# Side-chain swaps in a nanobody against a DUF3168 domain-containing protein

Target, a DUF3168 domain-containing protein from Methylobacteriaceae: MSPSFALQVLIHERLSAAPAVTALVPARDITDRHGRPARFPSITFGEGREYPLGGVKRDSARVSFDLHVWTDTPGTRDAKLIVDAARRALRDAPWEADGHAVLDLRFEGARYLPDPGATDITHGVLTLDAFMIELEDA

Starting nanobody: QVQLQESGGGLVQAGGSLRLSCAASGNIFSIDVMGWYRQAPGKEREFVAGIARENTLYADSVKGRFTISRDNAKNTVYLQMNSLKPEDTAVYYCAAYLRRIGRQYWGQGTQVTVSS

Co-folded model of the target and the binder:
Amino acid sequence: MSPSFALQVLIHERLSAAPAVTALVPARDITDRHGRPARFPSITFGEGREYPLGGVKRDSARVSFDLHVWTDTPGTRDAKLIVDAARRALRDAPWEADGHAVLDLRFEGARYLPDPGATDITHGVLTLDAFMIELEDA
Amino acid sequence: QVQLQESGGGLVQAGGSLRLSCAASGNIFSIDVMGWYRQAPGKEREFVAGIARENTLYADSVKGRFTISRDNAKNTVYLQMNSLKPEDTAVYYCAAYLRRIGRQYWGQGTQVTVSS
């Protein structure tokens, strides 16, 4: 199992179990799909990129991962509220997911883009970095 | 029901060393994942070092200066901190993920102050 996939599973579980998140985005609208969702508000999973950490550490990696937040209300306020709730649901470490330890999960940044052609749709992108170690002998 | 207790903090001059300990007590069977985190005033908590079974990981800012180790018989994790710098000043927290319980636990923190 790749670190990126293990991290995605953990993130989905954490967001779906966090009342502050699900009060804003129902769990059924936290999905693994590309592009604009059919329902708003939504959280969709973006690309995960794995970066091995040095030549001497074989069992560790940095995983950069994007979450996409979509709202259909004017302005960026609702998207910012959802991003803030997601950050709080994901800030604690350590965790374990599918044979990987997540020792750190950092907020790298967020940005908010208006959707071309739909003035009330906001597309937020939350970028996270995870620092992970493989747990072999389990 | 599970408690983590940090010890070994204090005041030290730059270039000096400290050894932090984190002892786990309560209903524990084994600790697979432990880490050290620190928080300076007005800053967010940051990762310092972690140990997962035989594997270790260090933040770039402490590589070569800090060493994490574990004594499974005592359910204790150590952080040996050498060549300390004023920017290492923070409250240091240990945390553990207990696989059998499926939850993380945090200590209360120990202050480390590095004077120039």

The modelled site includes the target's stretch from Asp92 to Asp104, the strand and loop from Phe131 to Glu136, and nearby Asp59. It mixes hydrophobic side chains with acidic ones. The nanobody meets it with its framework and its variable loops, CDR1, CDR2 and CDR3. Numbering is sequential along each chain and follows no antibody scheme.

Every structure and outcome here is a model's prediction, untested by experiment. Each trial alters the reference, meaning the best design so far, and is compared with it. Swapped residues always belong to the nanobody.

## Trial 1: tryptophan in place of Tyr58

Tyr58, in CDR2, has no lasting contact with the target. What does a larger ring do here?

Result: Computed binding is about the same, and the reference stays. Tryptophan also finds no steady partner, which probably explains the indifference.

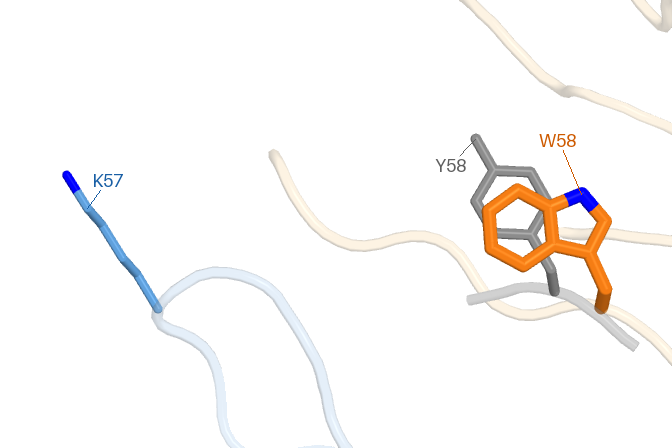
Tryptophan in place of Tyr58 near target Lys57, with the old side chain gray, the new one orange and target residues blue. These views use one predicted model apiece and draw its polar contacts as dashes; the text counts only contacts that most of the models share.

## Trial 2: glutamate in place of Gly50, lysine in place of Arg99

In CDR2, Gly50 grazes target Leu103. In CDR3, Arg99 rests against target Glu96 and forms a salt bridge with it. How does this pair of swaps fare?

Result: The variant underperforms badly in silico and is dropped. It has no reliable pose from which to read contacts. A carboxylate beside hydrophobic Leu103 could be costly, but neither swap is tested alone.

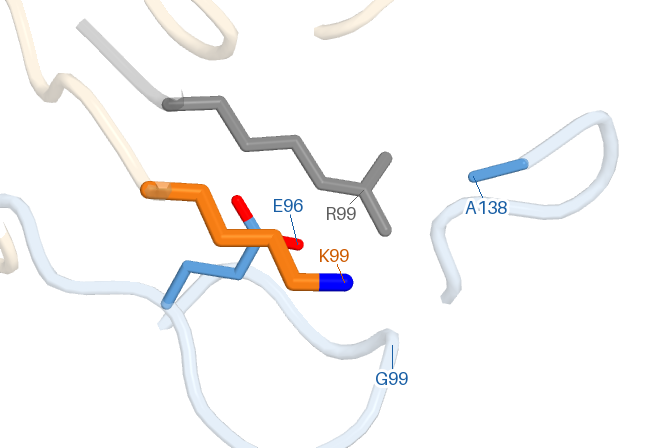
Lysine in place of Arg99, laid onto the reference pose, with target Glu96, Gly99 and Ala138.

## Trial 3: tyrosine in place of Ala52, glutamine in place of Ala96, asparagine in place of Tyr97

Ala52 in CDR2 sits against target Ile133. In CDR3, Ala96 brushes target Pro94, while Tyr97 lies across target Pro94, Trp95 and Glu96. What follows when these change together?

Result: Computed binding goes down sharply, so the reference stands. The pose shifts, and Tyr52 reaches target Ile133, Leu135 and Glu136. However, Asn97 only skims target Leu103, Gln96 has no steady contact, and the nanobody's Ala95 and Gln104 lose their hold on target Pro94. The gains in CDR2 apparently cannot offset the losses in CDR3.

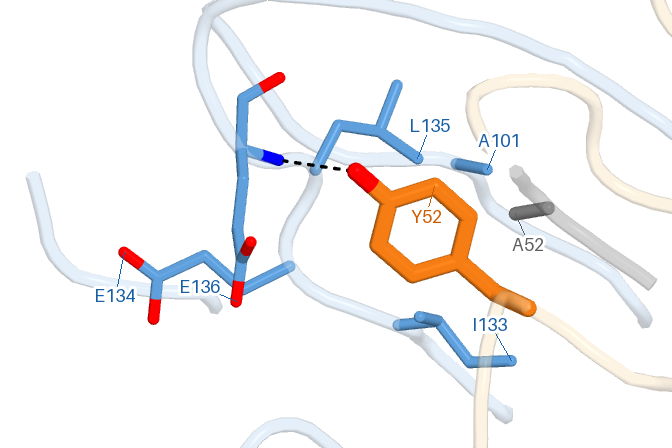
Tyrosine in place of Ala52, with target Ala101 and Ile133 through Glu136.

## Trial 4: leucine in place of Ala52, isoleucine in place of Ala95 and Arg99

Ala52 touches target Ile133, Ala95 in CDR3 touches target Pro94, and Arg99 pairs with target Glu96. What do branched hydrophobic side chains do at these positions?

Result: This design falls far below the reference in silico and is set aside. No dependable pose emerges. Crowding where the alanines sat is plausible, though the swaps cannot be separated.

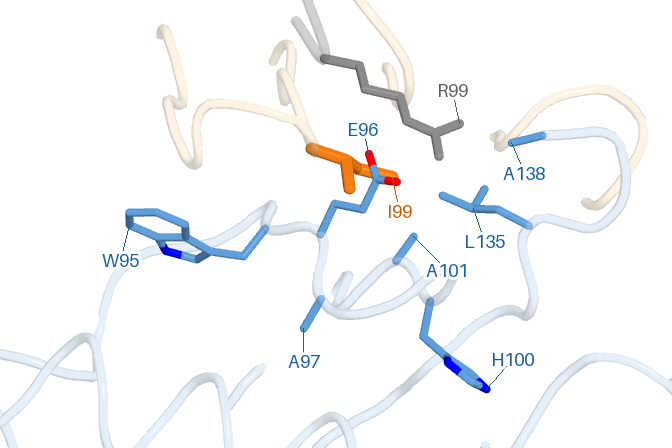
Isoleucine in place of Arg99, laid onto the reference pose, with target residues including Trp95, Glu96 and Leu135.

## Trial 5: aspartate in place of Tyr58, arginine in place of Tyr97

Tyr58 has no steady partner, whereas Tyr97 covers target Pro94 through Glu96. How do charges compare with these rings?

Result: Computed binding goes down, and neither swap is kept. In a shifted pose, Asp58 just reaches target Leu53. Arg97 forms a salt bridge with target Glu96 but leaves Pro94 and Trp95, and framework Tyr37 loses its packing against target Ala93 and Pro94. An ion pair seems a poor substitute for the ring's broad contact.

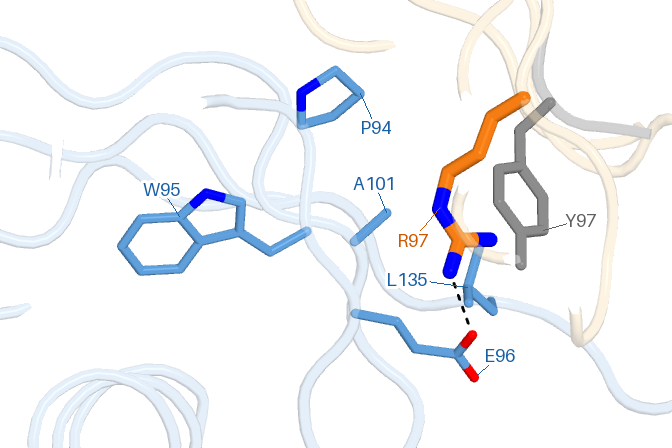
Arginine in place of Tyr97, with the old binder laid onto the new pose, near target Pro94, Trp95 and Glu96.

## Trial 6: glutamate in place of Tyr58

Tyr58 still sits clear of the target. Does a negative charge here matter on its own?

Result: Computed binding holds level, leaving the reference unchanged. Glu58 makes no lasting contact either. This tolerance suggests that the loss in trial 5 came mainly from position 97.

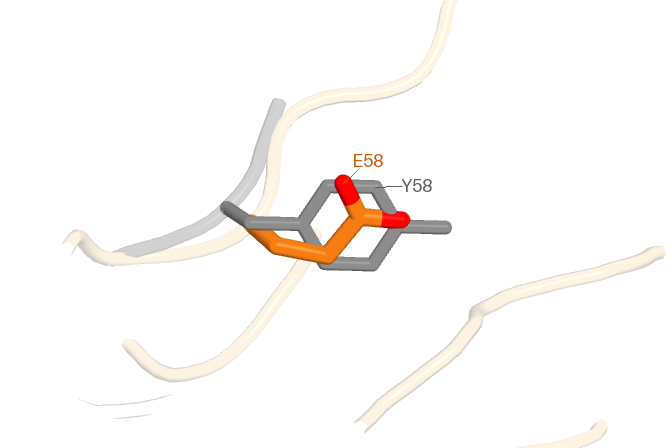
Glutamate in place of Tyr58, with the old binder laid onto the new pose and no target residue close enough to draw.

## Trial 7: leucine in place of Val33, valine in place of Ala96, aspartate in place of Tyr97

Val33 in CDR1 contacts target Pro94, Ala101 and Leu135. Ala96 brushes target Pro94, and Tyr97 spans target Pro94 through Glu96. What is their combined effect?

Result: The variant underperforms in silico and is discarded. Leu33 adds target Trp95, Glu96 and Leu103 but leaves Leu135, while Val96 remains marginal. Asp97 still touches target Pro94 and Trp95 and hydrogen-bonds to the Glu96 backbone. The nanobody's Arg53 gains a salt bridge to Glu96 as Arg99 loses its own. Trading a ring for an acid beside this glutamate may be the cost.

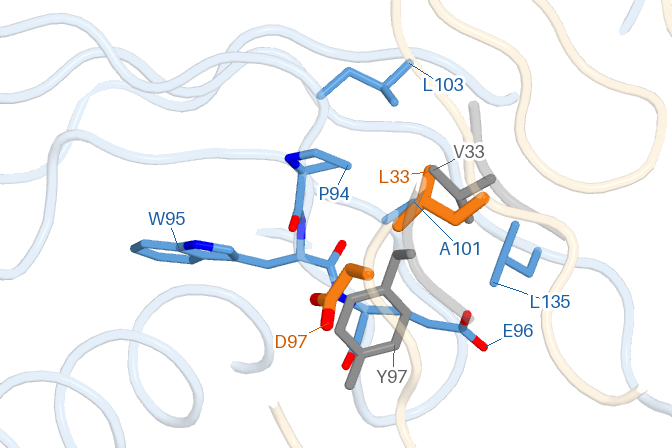
Leucine in place of Val33 and aspartate in place of Tyr97, with target residues including Pro94, Trp95 and Glu96.

## Trial 8: tryptophan in place of Arg99

Arg99 lies against target Glu96 and pairs with its charge. How does an aromatic side chain compare?

Result: Computed binding goes down steeply, and the reference is retained. The model settles on no trustworthy pose. The bulky, rigid indole may fit poorly here, and the trial cannot separate that from the loss of charge.

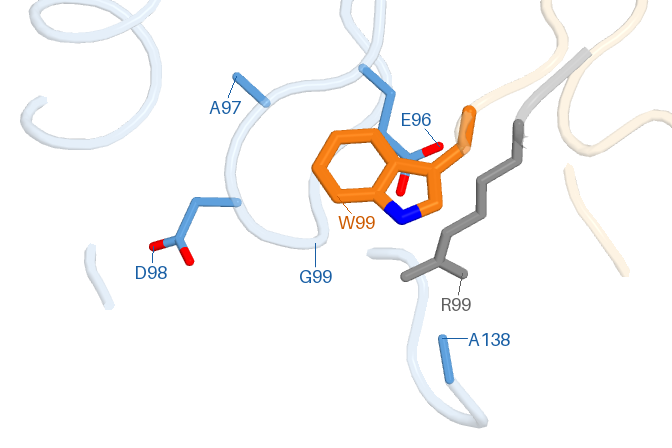
Tryptophan in place of Arg99, laid onto the reference pose, with target Glu96 through Gly99 and Ala138.

## Trial 9: lysine in place of Asn55

Asn55 in CDR2 touches target Asp59 and Ile133, hydrogen-bonding to Asp59 and to the backbone of target Glu134. What does a longer, positive side chain do?

Result: Computed binding goes up, and this design becomes the reference. Lys55 keeps the packing and the backbone bond while forming a salt bridge with Asp59. Adding charge complementarity without giving up those contacts likely explains the gain. Elsewhere, the nanobody's Asp32 now lies near the like charge of target Glu96.

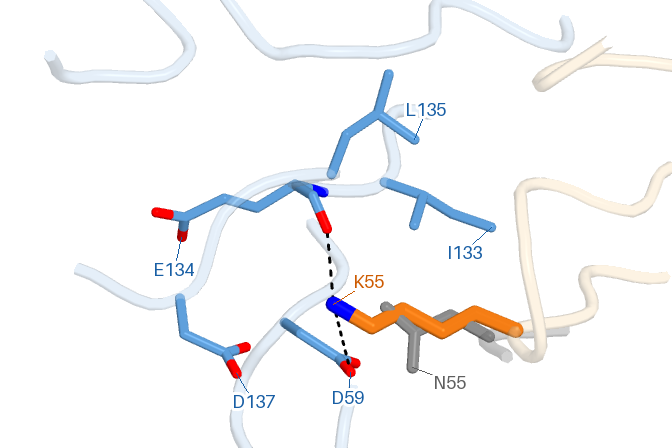
Lysine in place of Asn55, with target residues including Asp59, Ile133 and Glu134.

## Trial 10: phenylalanine in place of Leu57

Leu57 in CDR2 nestles against target Leu103, Phe131 and Ile133. How does this hydrophobic patch take a ring?

Result: Phenylalanine underperforms leucine in silico, so leucine stays. Phe57 keeps those partners and adds target Asp59 and Ser60, but the nanobody's Val33, Tyr37 and Ala52 lose contact with target Ala101, Ala93 and Ile133, respectively. The larger side chain may prop the surfaces apart.

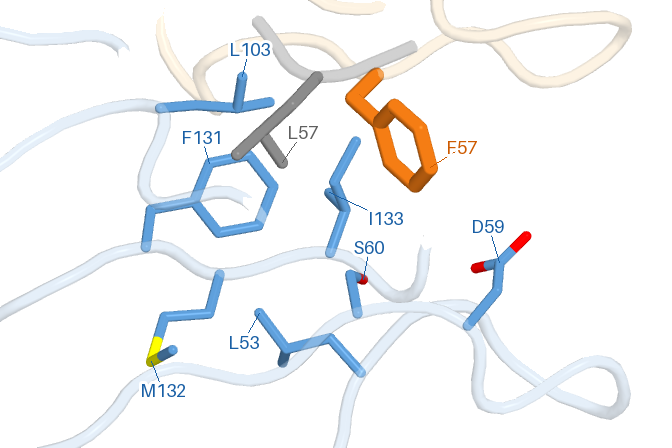
Phenylalanine in place of Leu57, with target residues including Asp59, Ser60, Leu103, Phe131 and Ile133.

## Trial 11: alanine in place of Gly50, isoleucine in place of Arg53, glutamate in place of Arg99

Gly50 grazes target Leu103. Arg53 in CDR2 rests on target Leu135 and hydrogen-bonds to its backbone, and Arg99 pairs with target Glu96. What comes of these swaps?

Result: A large drop in computed binding rules the variant out. The nanobody adopts a different pose, with Ala50 against target Leu103, Ile53 disengaged, and Glu99 paired with target Arg106 but close to target Asp104. Removing positive charges and adding a negative one probably suits the acidic site poorly.

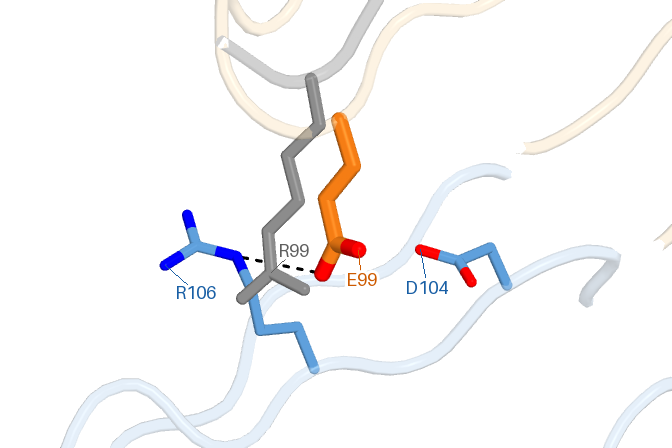
Glutamate in place of Arg99, with the old binder laid onto the new pose, near target Asp104 and Arg106.

## Trial 12: threonine in place of Ala95

The methyl group of Ala95 meets target Pro94. What does a slightly larger, polar side chain change?

Result: Threonine underperforms by a wide margin in silico and is not kept. The pose shifts, Thr95 meets target Trp95 instead of Pro94, and the nanobody's Val33 and Tyr37 lose target Ala101 and Ala93. There seems to be little room for branching here, which also fits trial 4.

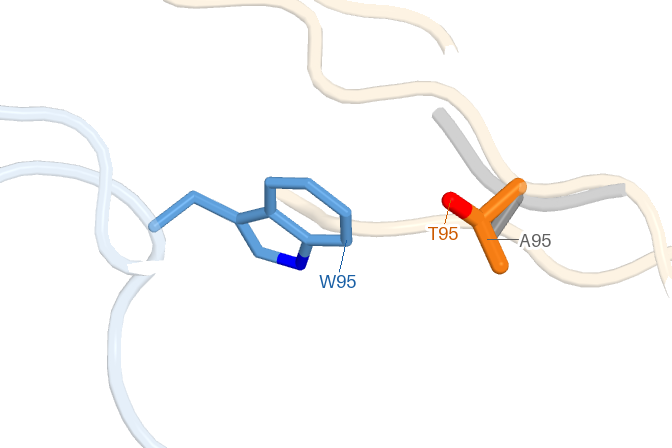
Threonine in place of Ala95, with the old binder laid onto the new pose, beside target Trp95.

## Trial 13: serine in place of Asp32, valine in place of Arg99

Asp32 in CDR1 sits close to the like charge of target Glu96, while Arg99 forms a salt bridge with it. What happens when both become neutral?

Result: The pair outperforms the reference in silico and is carried forward. Ser32 hydrogen-bonds to Glu96, Val99 rests against it, and the nanobody's Val33 gains target Leu103. Relief of repulsion is a plausible reason, though neither swap is isolated. In this setting, the salt bridge from position 99 is dispensable.

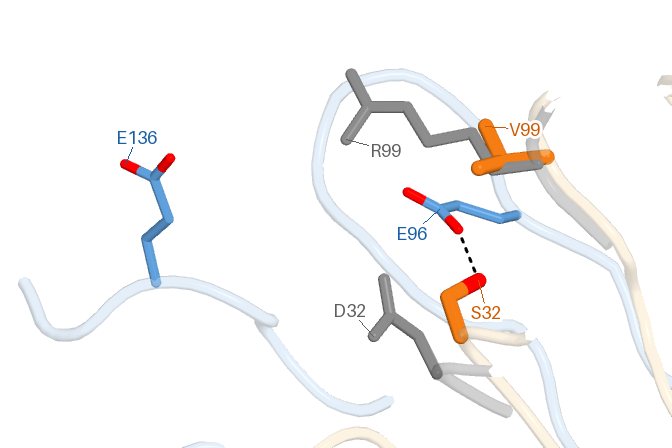
Serine in place of Asp32 and valine in place of Arg99, with target Glu96 and Glu136.

## Trial 14: isoleucine in place of Tyr97

Tyr97 continues to cover target Pro94, Trp95 and Glu96. How does an aliphatic side chain compare?

Result: Computed binding goes down heavily, and tyrosine remains. Ile97 reaches only Pro94, while the nanobody's Gln104 and Tyr37 lose target Trp95 and Ala93. Hydrophobicity alone appears insufficient without the ring's flat, extended surface.

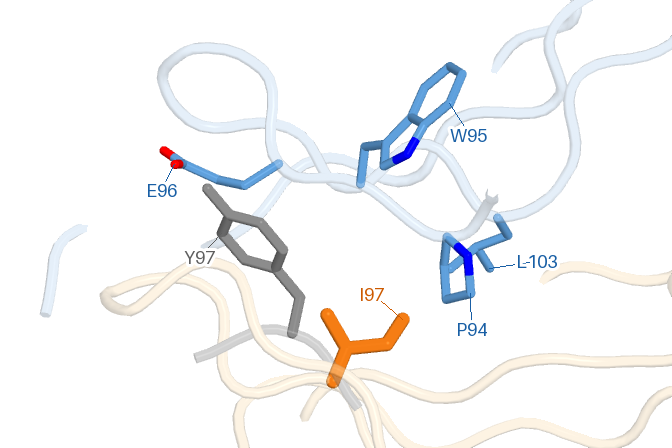
Isoleucine in place of Tyr97, with target Pro94, Trp95, Glu96 and Leu103.

## Trial 15: proline in place of Leu57

Leu57 occupies the patch formed by target Leu103, Phe131 and Ile133. What does a compact, cyclic residue do there?

Result: The two designs are roughly even in silico, so the reference keeps leucine. Pro57 touches the same partners, while contacts elsewhere are both gained and lost. The patch seems to accept modest nonpolar side chains more readily than phenylalanine.

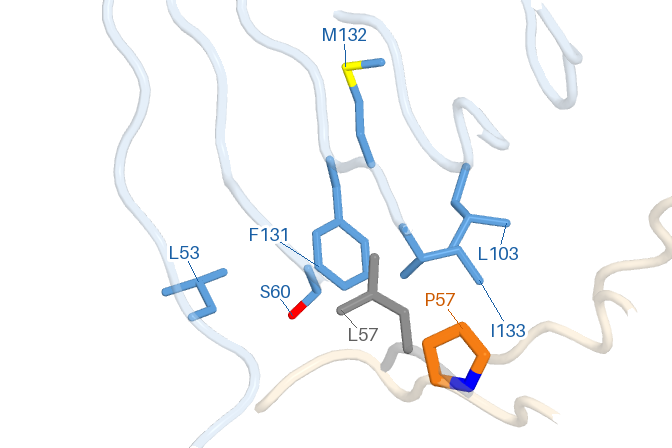
Proline in place of Leu57, with target residues including Leu103, Phe131 and Ile133.

## Trial 16: arginine in place of Val99 and Gly102

In CDR3, Val99 rests against target Glu96 and Gly102 skims target Trp95. What does added positive charge do?

Result: Computed binding hardly moves, and the reference stands. Arg99 pairs with target Glu96 again, and Arg102 forms a salt bridge with Glu13 on a target helix. Such ion pairs may only repay the cost of shedding water.

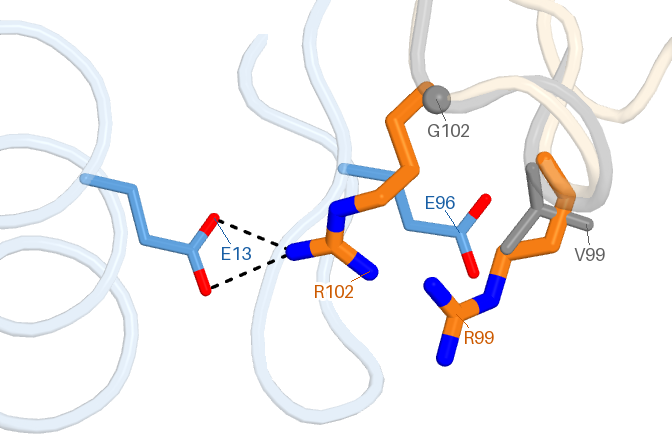
Arginine in place of Val99 and Gly102, with target Glu13 and Glu96.

## Trial 17: isoleucine in place of Val33, serine in place of Arg100, arginine in place of Gly102

Val33 contacts target Pro94, Ala101 and Leu103. In CDR3, Arg100 has no steady partner and Gly102 skims target Trp95. How does this combination fare?

Result: Computed binding goes up, making this the reference. Ile33 keeps Pro94 and Ala101 and exchanges Leu103 for target Glu96. Ser100 stays free, and Arg102 only brushes target Glu13 and Trp95. A closer fit at position 33 is possible, but the contacts do not clearly explain the gain or single out a swap.

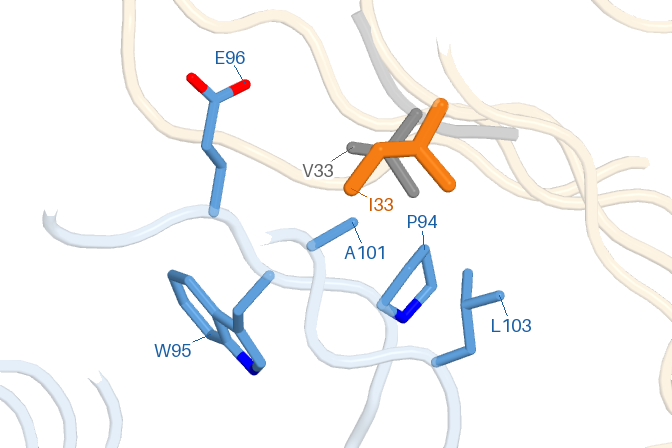
Isoleucine in place of Val33, with target Pro94, Trp95, Glu96, Ala101 and Leu103.

## The final design and the target's preferences

The design from trial 17 is the best overall: QVQLQESGGGLVQAGGSLRLSCAASGNIFSISIMGWYRQAPGKEREFVAGIAREKTLYADSVKGRFTISRDNAKNTVYLQMNSLKPEDTAVYYCAAYLVSIRRQYWGQGTQVTVSS

It carries Ser32, Ile33, Lys55, Val99, Ser100 and Arg102. It far outperforms the starting nanobody in silico, and its interface is predicted with confidence.

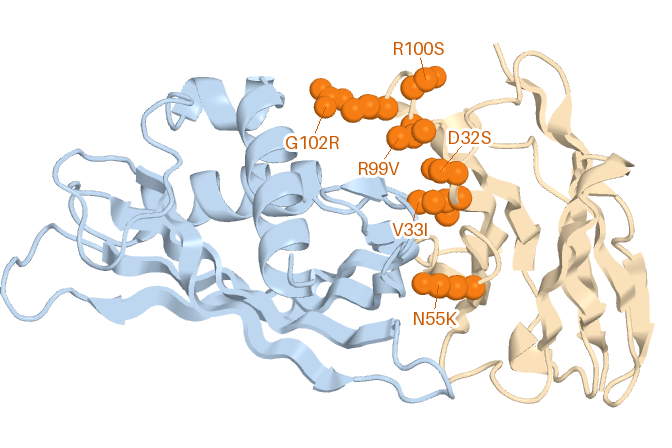
The final complex, with the target pale blue, the nanobody pale orange and side chains that differ from the start as orange spheres.

The predictions favor close packing around target Pro94 and Trp95. On the nanobody, that means aromatic Tyr97, small Ala95 and a branched hydrophobic residue at 33, supported by Tyr37 and Gln104, which hydrogen-bond to the target backbone. Target Leu103, Phe131 and Ile133 suit a modest nonpolar residue at 57, while framework Phe47 also covers Leu103 and CDR2's Arg53 rests on target Leu135.

Charge is favored selectively. Lysine at nanobody position 55 complements target Asp59, whereas target Glu96 is well served by neutral Ser32 and Val99. Position 58 tolerates quite different side chains. The predictions argue against replacing Tyr97, enlarging Ala95, putting phenylalanine at 57 or tryptophan at 99 and, less firmly, placing acids near target Glu96.